# Designing a minibinder for a Panonychus citri light chain 3A-like protein

How does a small protein grip a surface that is both greasy and charged? This site, on the microtubule-associated proteins 1A/1B light chain 3A-like protein of Panonychus citri, mixes hydrophobic side chains with lysines and arginines around a strand edge. A binder must bury the nonpolar parts without stranding charges away from water. All structures here are computed, so every binding effect is a prediction rather than a measurement.

Target sequence: MDKQNFEFKRNLTFDERQKQSQSMRRLYSDKTPIIIEKYRSEKQLPIIDRNRYLVPQHLPCSKLVEIVRRRLTLHPSYALFLLAGGKSLVSNSKSVGQVAEQFRDPDGFLYIVYASQETFG

Starting binder, 91 residues: QDADAADDNILAFIVIFKEKDDDDDSIDYFESIPPSDVSRDGDTYSVELDPDALSLEDGKLYDIHLHAEADLDGDGTVDATADADITVLRQ

Predicted starting complex, target first:
Amino acid sequence: MDKQNFEFKRNLTFDERQKQSQSMRRLYSDKTPIIIEKYRSEKQLPIIDRNRYLVPQHLPCSKLVEIVRRRLTLHPSYALFLLAGGKSLVSNSKSVGQVAEQFRDPDGFLYIVYASQETFG
Amino acid sequence: QDADAADDNILAFIVIFKEKDDDDDSIDYFESIPPSDVSRDGDTYSVELDPDALSLEDGKLYDIHLHAEADLDGDGTVDATADADITVLRQ
């Protein structure tokens, strides 16, 4: 089912993750808790220094891509894609909140992977 | 202090933080504190924050919000909340 084995999910039970997401959503109803980790088969990009984010629901996904690129300190020649539910956020003009409505995990977090390739197949 | 959050104890203890004066002020980072790391002295709950565990960068200021939720009567729901704000310089 889930091909990506998020470190965040390995380190916490479903109940623990759900309690955290519910707590943050109660505190900031206009923000989305997000986990961003390297795609399991990605070989060219570095490991991101922070993988736990709380993001305004109205933030454009293009802005989230810029933030991740900056955290990775990527040379401009490197391609970077963010994917939720196997679908690239770069080709989507939606906000983070709109993506979360479609792809939010049952535990309340939006899970995103980053990769140097837009599709894997 | 029990590690089980359903034990009329802390249900969640979340650290929400960001770099002060970052032009990209729209996002926050978060970490959770295990209930076992929370100290109690009477009615005061406290935690010792490890800057390395939060990946704080040398020479940068951070605004940190602490948020705690507790189930005081054991019914599985949030009965109490507490919040605090601090600013930390990593040096």
């Amino acid at each position: 089912m889930d091909k990506q084995n998020f470190e965040f999910k390995r380190n916490l039970t479903f109940d623990e993750r759900q309690k955290q997401s519910q707590s943050m959503r109660r505190l900031y109803s206009d923000k989305t808790p997000i986990i961003i980790e390297k795609y399991r088969s990605e070989k060219q990009l570095p490991i991101i220094d922070r993988n736990r984010y709380l993001v305004p629901q109205h933030l454009p996904c293009s802005k989230l891509v810029e933030i991740v690129r900056r955290r990775l300190t990527l040379h401009p020649s490197y391609a970077l894609f963010l994917l939720a539910g196997g679908k690239s956020l770069v080709s989507n003009s939606k906000s983070v909140g709109q993506v979360a409505e479609q792809f939010r995990d049952p535990d309340g977090f939006l899970y995103i992977v980053y990769a140097s390739q837009e599709t894997f197949g | 202090q029990d590690a089980d959050a359903a034990d009329d104890n802390i249900l969640a203890f979340i650290v929400i933080f960001k770099e002060k004066d970052d032009d990209d002020d729209s996002i926050d980072y978060f970490e959770s504190i295990p209930p076992s790391d929370v100290s109690r002295d009477g009615d005061t709950y406290s935690v010792e924050l490890d800057p390395d565990a939060l990946s704080l960068e040398d020479g940068k200021l951070y605004d940190i919000h602490l948020h705690a939720e507790a189930d005081l009567d054991g019914d599985g729901t949030v009965d109490a909340t507490a919040d605090a704000d601090i600013t930390v310089l990593r040096q």

Each candidate is compared with the reference, the best design so far. Changes always refer to the binder.

## S55A

Does S55A favour binding or disfavour it?

Result: Neither, the prediction suggests. This loop residue keeps its backbone hydrogen bond to target R50, and alanine adds packing there. The serine hydroxyl seems dispensable in the starting design, which stays the reference.

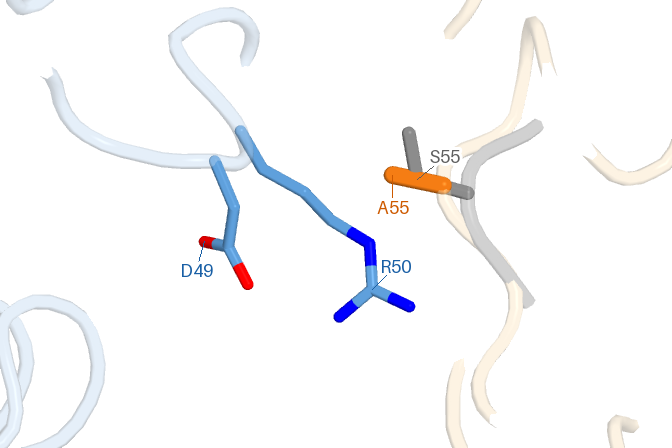
S55A beside target D49 and R50, with the old side chain gray, the new one orange and target residues blue. These views use one predicted model apiece and draw its polar contacts as dashes; the discussion ignores those that don't recur across predictions.

## S32A, S55Y, H65I, V78E

Is this variant better, worse or a tie?

Result: Worse, as modelled. On the binder's second strand, A32 gains packing on target F8 but cannot keep serine's hydrogen bond to target Q20, a possible cost. Y55 adds packing on target D49, while positions 65 and 78 remain peripheral.

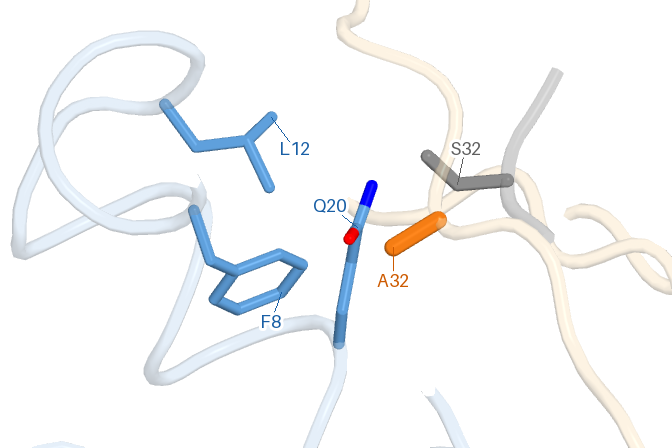
S32A with target F8, L12 and Q20.

## F17E, E19W, I27Y, Y29Q

Is this variant worth pursuing for binding?

Result: Not for binding; it is predicted to be about unchanged. The pose shifts. E17 loses phenylalanine's packing on target R50, while Q29 adds a hydrogen bond to that arginine. Y27 gives up target V55, and W19 finds no steady partner. Gains and losses may cancel.

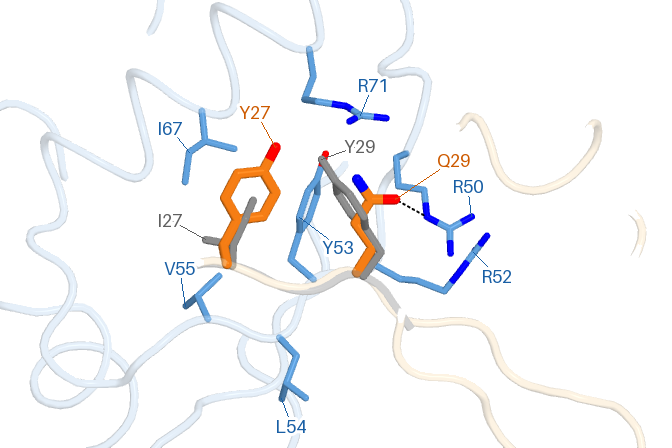
I27Y and Y29Q with target R50, Y53, V55 and I67.

## E19D, S26D, I27R, E69S

Are these changes harmful or helpful to the complex?

Result: Harmful, by prediction. Binder I27 lies against target Y53, V55 and I67; arginine keeps only I67 and brings positive charge near target R70. S69 loses the salt bridge to target R26. Either could hurt. D26 trades packing on target P56 for a backbone hydrogen bond to target K31.

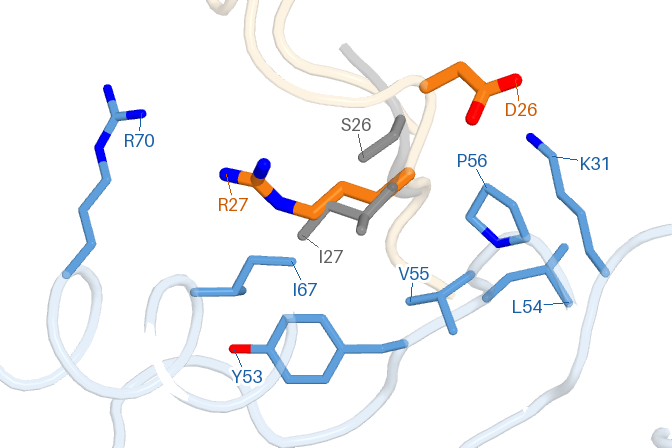
I27R and S26D with target K31, P56, I67 and R70.

## S26G

Is the S26G variant predicted to bind more strongly?

Result: No, it appears comparable. This loop position loses packing on target P56 and gains a backbone hydrogen bond to target K31, apparently an even exchange. The change is not adopted here.

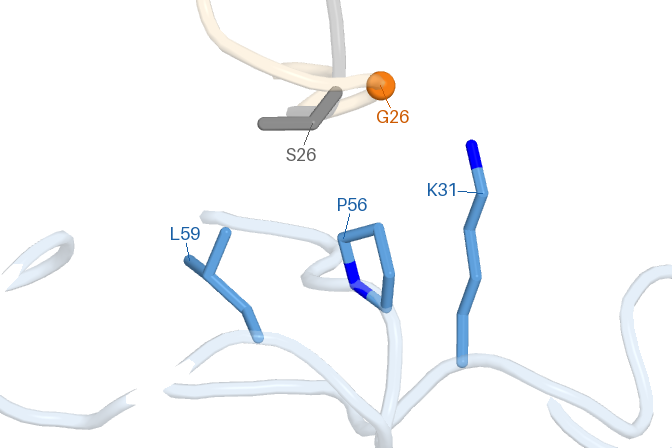
S26G with target K31, P56 and L59.

## E31D, S55N, L56Q, E57D

What's the binding verdict on these changes?

Result: Unfavourable, with weaker binding predicted. D31 retains the salt bridge to target R52. However, N55 loses the backbone hydrogen bond to target R50, and the shorter D57 no longer pairs with target R71. Loosening this binder loop may be the cost.

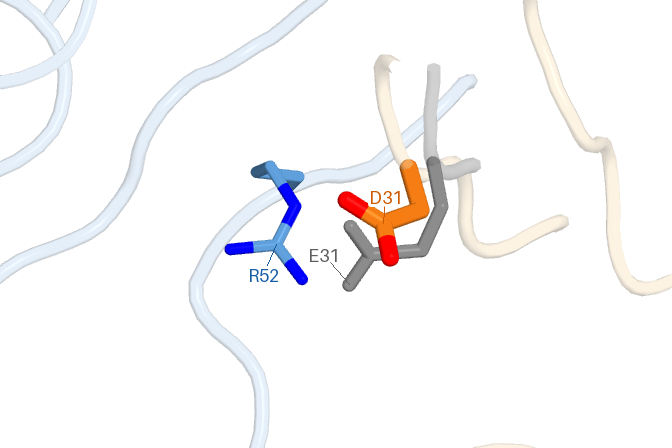
E31D with target R52.

## F17Y, D28L, F30W, E31Y

Do these changes favour binding or disfavour it?

Result: They favour it in the model, and all are carried into the new reference. On the second strand, W30 keeps phenylalanine's contacts with target M24, R52, Y53 and F109, extends to target F8, I35 and L54, and adds a hydrogen bond to the backbone of target Y53. L28 exchanges a salt bridge with target K31 for packing on target Y28, K31 and L54. Y31 likewise packs on target R52 instead of pairing with its charge, while Y17 only grazes target R50.

Fuller nonpolar burial plausibly outweighs the lost salt bridges, helped by the greasy stems of lysine and arginine. No single change can claim the credit.

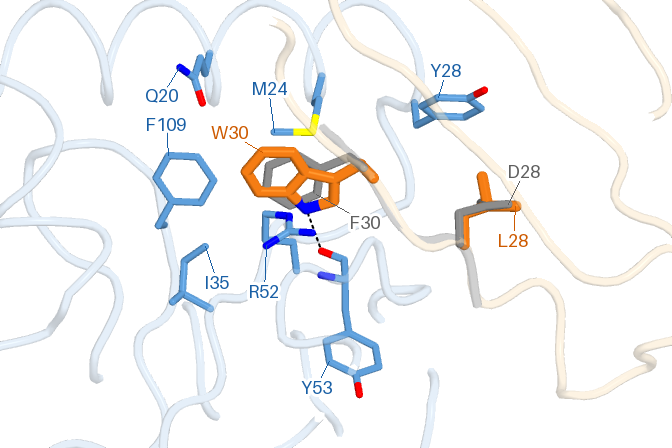
F30W and D28L with target M24, Y28, I35, R52, Y53 and F109.

## Q1G

Is the Q1G variant better, worse or a tie?

Result: Better, as computed, so it becomes the reference. Neither residue at the binder's N-terminus makes steady contact with the target. Binder I27 regains packing on target V55, but the contacts do not explain how Q1G helps.

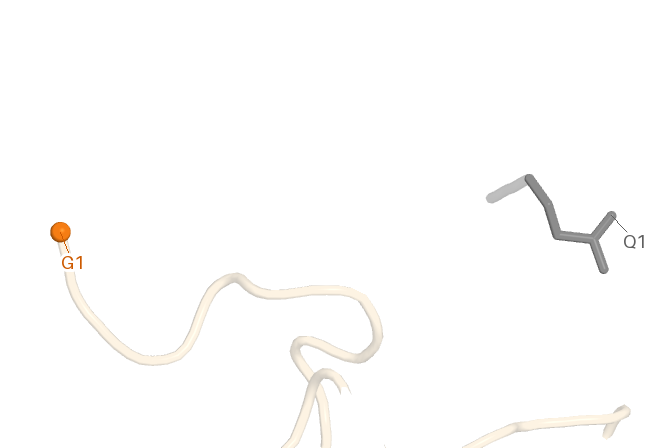
Q1G, with the old binder laid onto the new pose and no target residue close enough to draw.

## I14T, D25G, I27L, L28I

Is this variant worth pursuing for binding?

Result: No, it is predicted to bind far worse. T14 loses target M24, and G25 loses both packing on target L59 and a salt bridge to target K63. L27 trades target V55 and L59 for Y53, while I28 loses target Y28. Contacts thin out in several places, so the blame cannot be assigned.

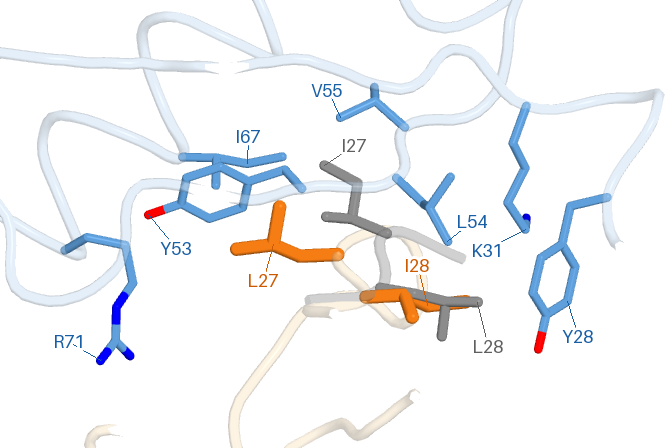
L28I and I27L with target Y28, K31, Y53, V55 and I67.

## Y31R, S55V, L56Y, E69M

Are these changes harmful or helpful to the complex?

Result: Harmful, the model says. R31 replaces aromatic packing on target R52 with a like charge, probably repulsive. V55 in the binder lacks serine's hydrogen bond to the backbone of target D49. M69 packs along the target helix but forfeits its hydrogen bond to target S23 and salt bridge to target R26.

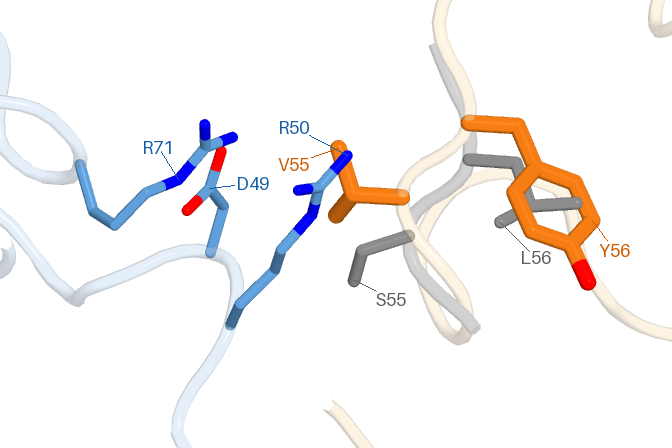
S55V and L56Y with target D49, R50 and R71.

## A12V, I14Q, K20R, S26G

Is this variant predicted to bind more strongly?

Result: Yes, it appears to, and all four changes enter the reference. On the first strand, V12 packs against target K19, Q20 and S23, where alanine only brushed S23. Q14 swaps packing on target M24 for a hydrogen bond to the backbone of target Q20. Binder R20 makes no steady contact, and G26 keeps the existing backbone bond to target K31. A closer fit to the target helix is the likeliest explanation.

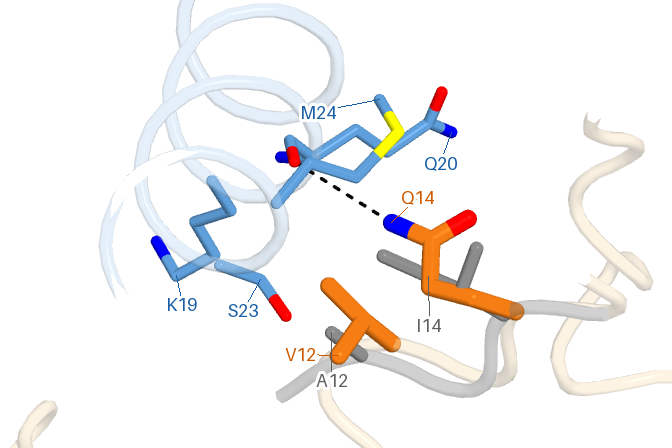
I14Q and A12V with target K19, Q20, S23 and M24.

## V12G, Y31H, L56N, E69D

What's the binding verdict on these changes?

Result: Unfavourable, with much weaker binding predicted. G12 loses all of valine's helix packing, and neighbouring binder L11 and Q14 lose their contacts with target K19 and Q20. H31 scarcely reaches target R52. D69 keeps glutamate's polar contacts, which points suspicion toward the lost packing.

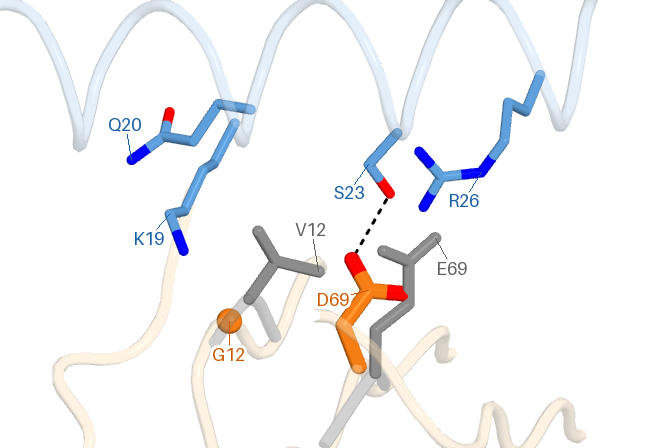
E69D and V12G with target K19, Q20, S23 and R26.

## D22E, S32A, S55T, H67V

Do these changes favour binding or disfavour it?

Result: They are predicted to disfavour it. E22 loses the salt bridge to target R70, and A32 again loses the hydrogen bond to target Q20. T55 bonds to target R50 instead of the backbone of target D49, while V67 still packs on target L27. The lost polar contacts may be responsible.

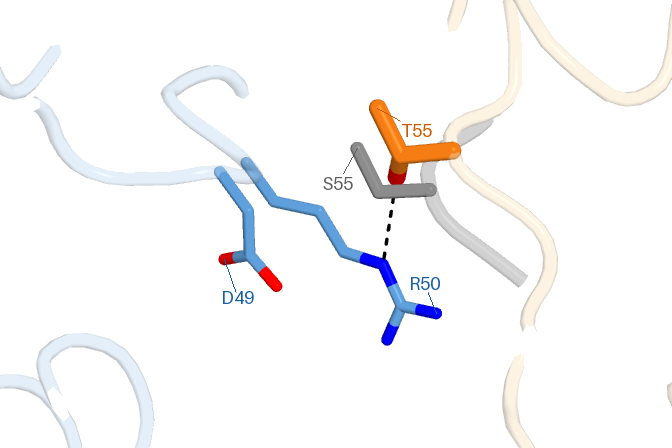
S55T with target D49 and R50.

## Y17D, D24K, I27V, L28I

Is this variant better, worse or a tie?

Result: Far worse, by prediction. D17 gains a salt bridge to target R50, but K24 loses aspartate's packing on target I67 and its bridge to target R70. Binder D22 and D25 also lose contacts, suggesting that the charge reversal unsettles the acidic loop. V27 trades target L59 for Y53. I28 keeps leucine's partners, although its different branching could still matter.

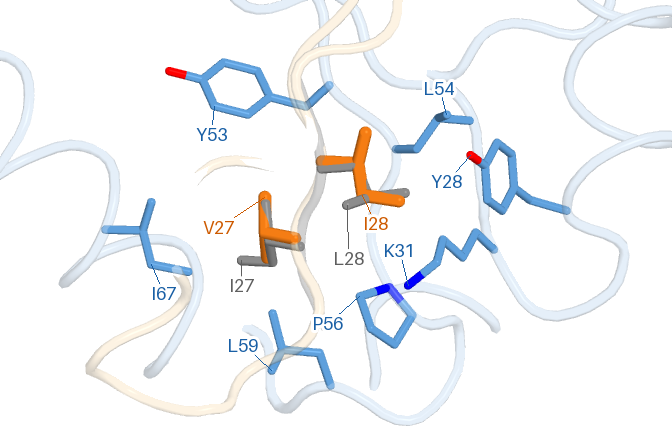
I27V and L28I with target Y28, K31, L54, L59 and I67.

## D22E

Is D22E worth pursuing for binding?

Result: Not for binding; no real change is predicted. Made alone, it preserves the salt bridge to target R70 and adds packing there. Either acid seems to serve, and the reference keeps D22.

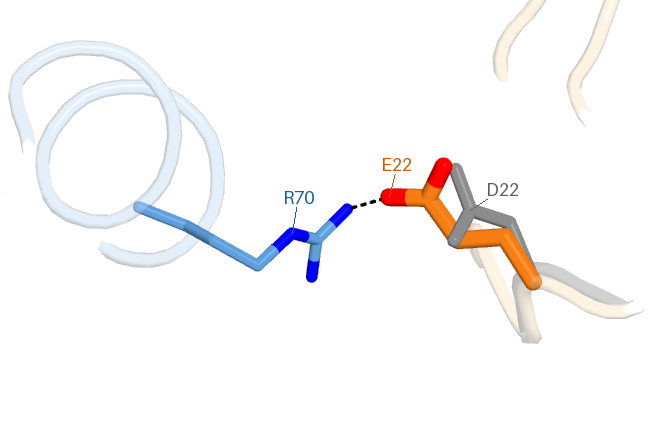
D22E with target R70.

## L11A, D25T, Y62F, H65N

Are these changes harmful or helpful to the complex?

Result: Harmful, as computed. A11 withdraws from target K19. T25 touches target K63 but loses the salt bridge and the packing on target L59. F62 lacks the hydroxyl that bonds to target R50. Several modest losses may add up.

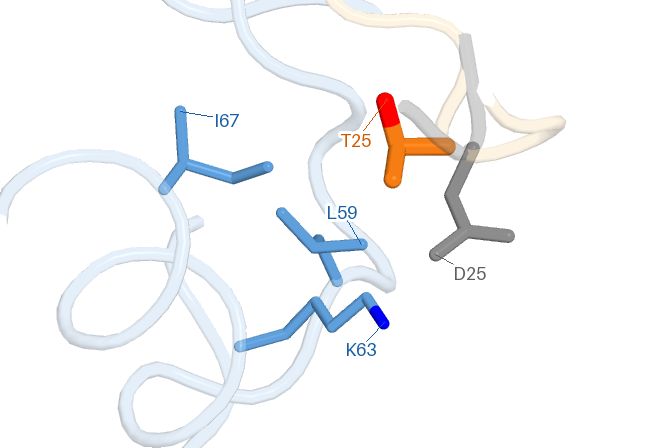
D25T with target L59, K63 and I67.

## N9D

Is the N9D variant predicted to bind more strongly?

Result: No, it appears comparable, and is not kept. This first-strand position has no steady target contact either way, so the added charge presumably has nothing to pair with.

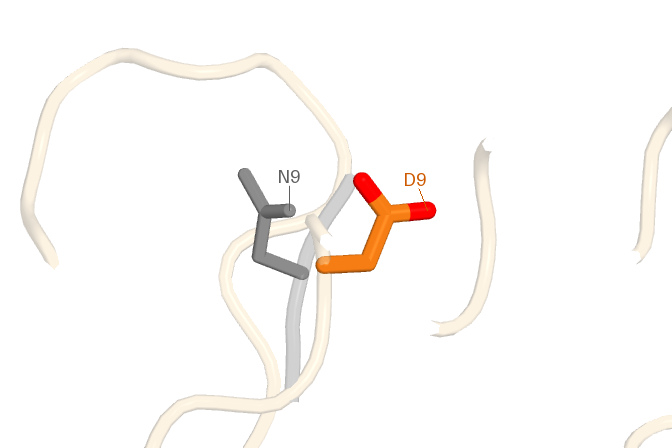
N9D, with no target residue close enough to draw.

## I27V

What's the binding verdict on I27V?

Result: Indifferent, with no real change predicted, so isoleucine stays. Valine still packs on target V55 and I67 but loses L59, and binder L28 loses its packing on target L54. I27V by itself therefore does not explain the large drop seen alongside Y17D, D24K and L28I.

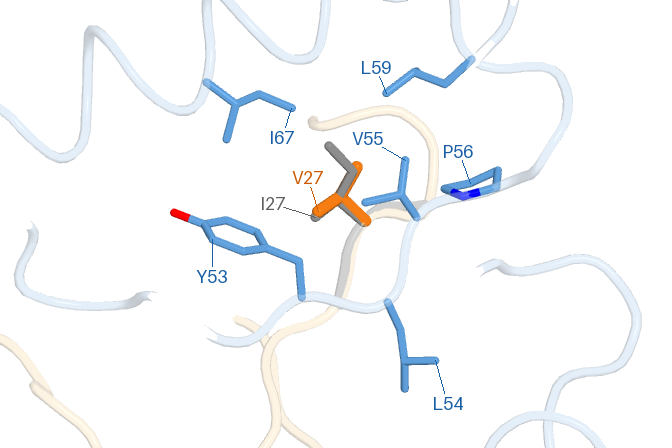
I27V with target L54, V55, L59 and I67.

## D7N, E57A, D58K, T77K

Do these changes favour binding or disfavour it?

Result: Neither, the model suggests, and the reference stands. A57 gives up the salt bridge to target R71, which thus seems dispensable. The other changed positions have no steady target contact before or after.

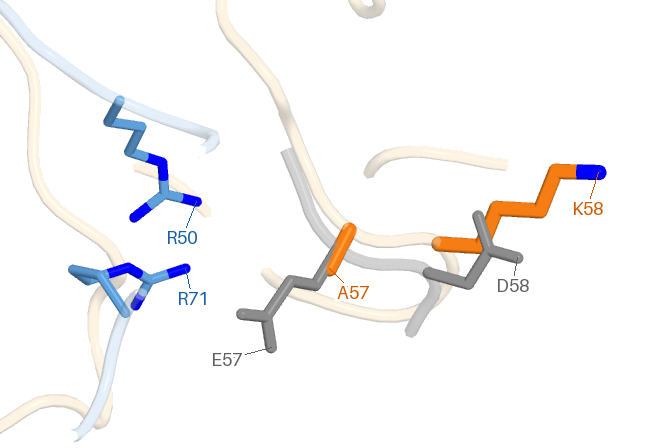
E57A and D58K with target R50 and R71.

## The final design

The best design carries Q1G, A12V, I14Q, F17Y, K20R, S26G, D28L, F30W and E31Y. It is predicted to bind far better than the starting binder, with a confidently modelled interface.

Final sequence: GDADAADDNILVFQVIYKERDDDDDGILYWYSIPPSDVSRDGDTYSVELDPDALSLEDGKLYDIHLHAEADLDGDGTVDATADADITVLRQ

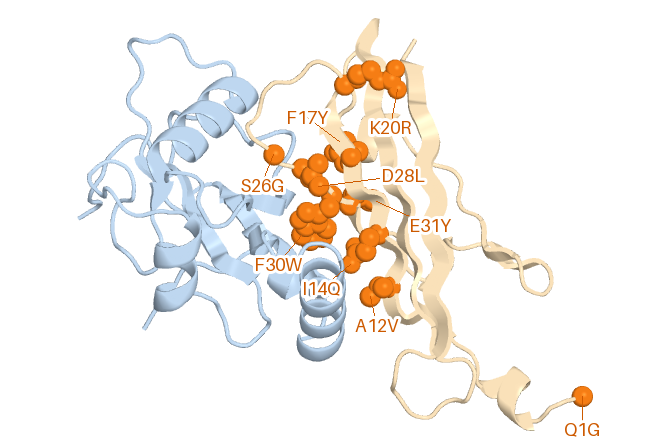
The final complex, with the target pale blue, the binder pale orange and side chains that differ from the start as orange spheres.

## What does this target want from a binder?

The predictions favour a binder strand paired with the target backbone at R52 and L54, carrying leucine at binder position 28, tryptophan at 30 and tyrosine at 31. Position 27 suits a nonpolar side chain against target V55 and I67, with isoleucine or valine serving. Along the target helix, the favoured design packs binder L11 and V12, and offers hydrogen bonds from binder Q14, S32 and E69.

Around this core, the predictions favour acids at binder positions 22, 24 and 25, facing target R70 and K63, and at 69, facing target R26. Binder S55 and Y62 supply hydrogen bonds around target D49 and R50.

Candidates predicted to bind more weakly include those with positive charge at binder positions 24, 27 or 31, smaller side chains at 11 or 12, isoleucine at 28, alanine at 32, or no acid at 25. These changes always come with others, so each is a reason for caution rather than an isolated cause.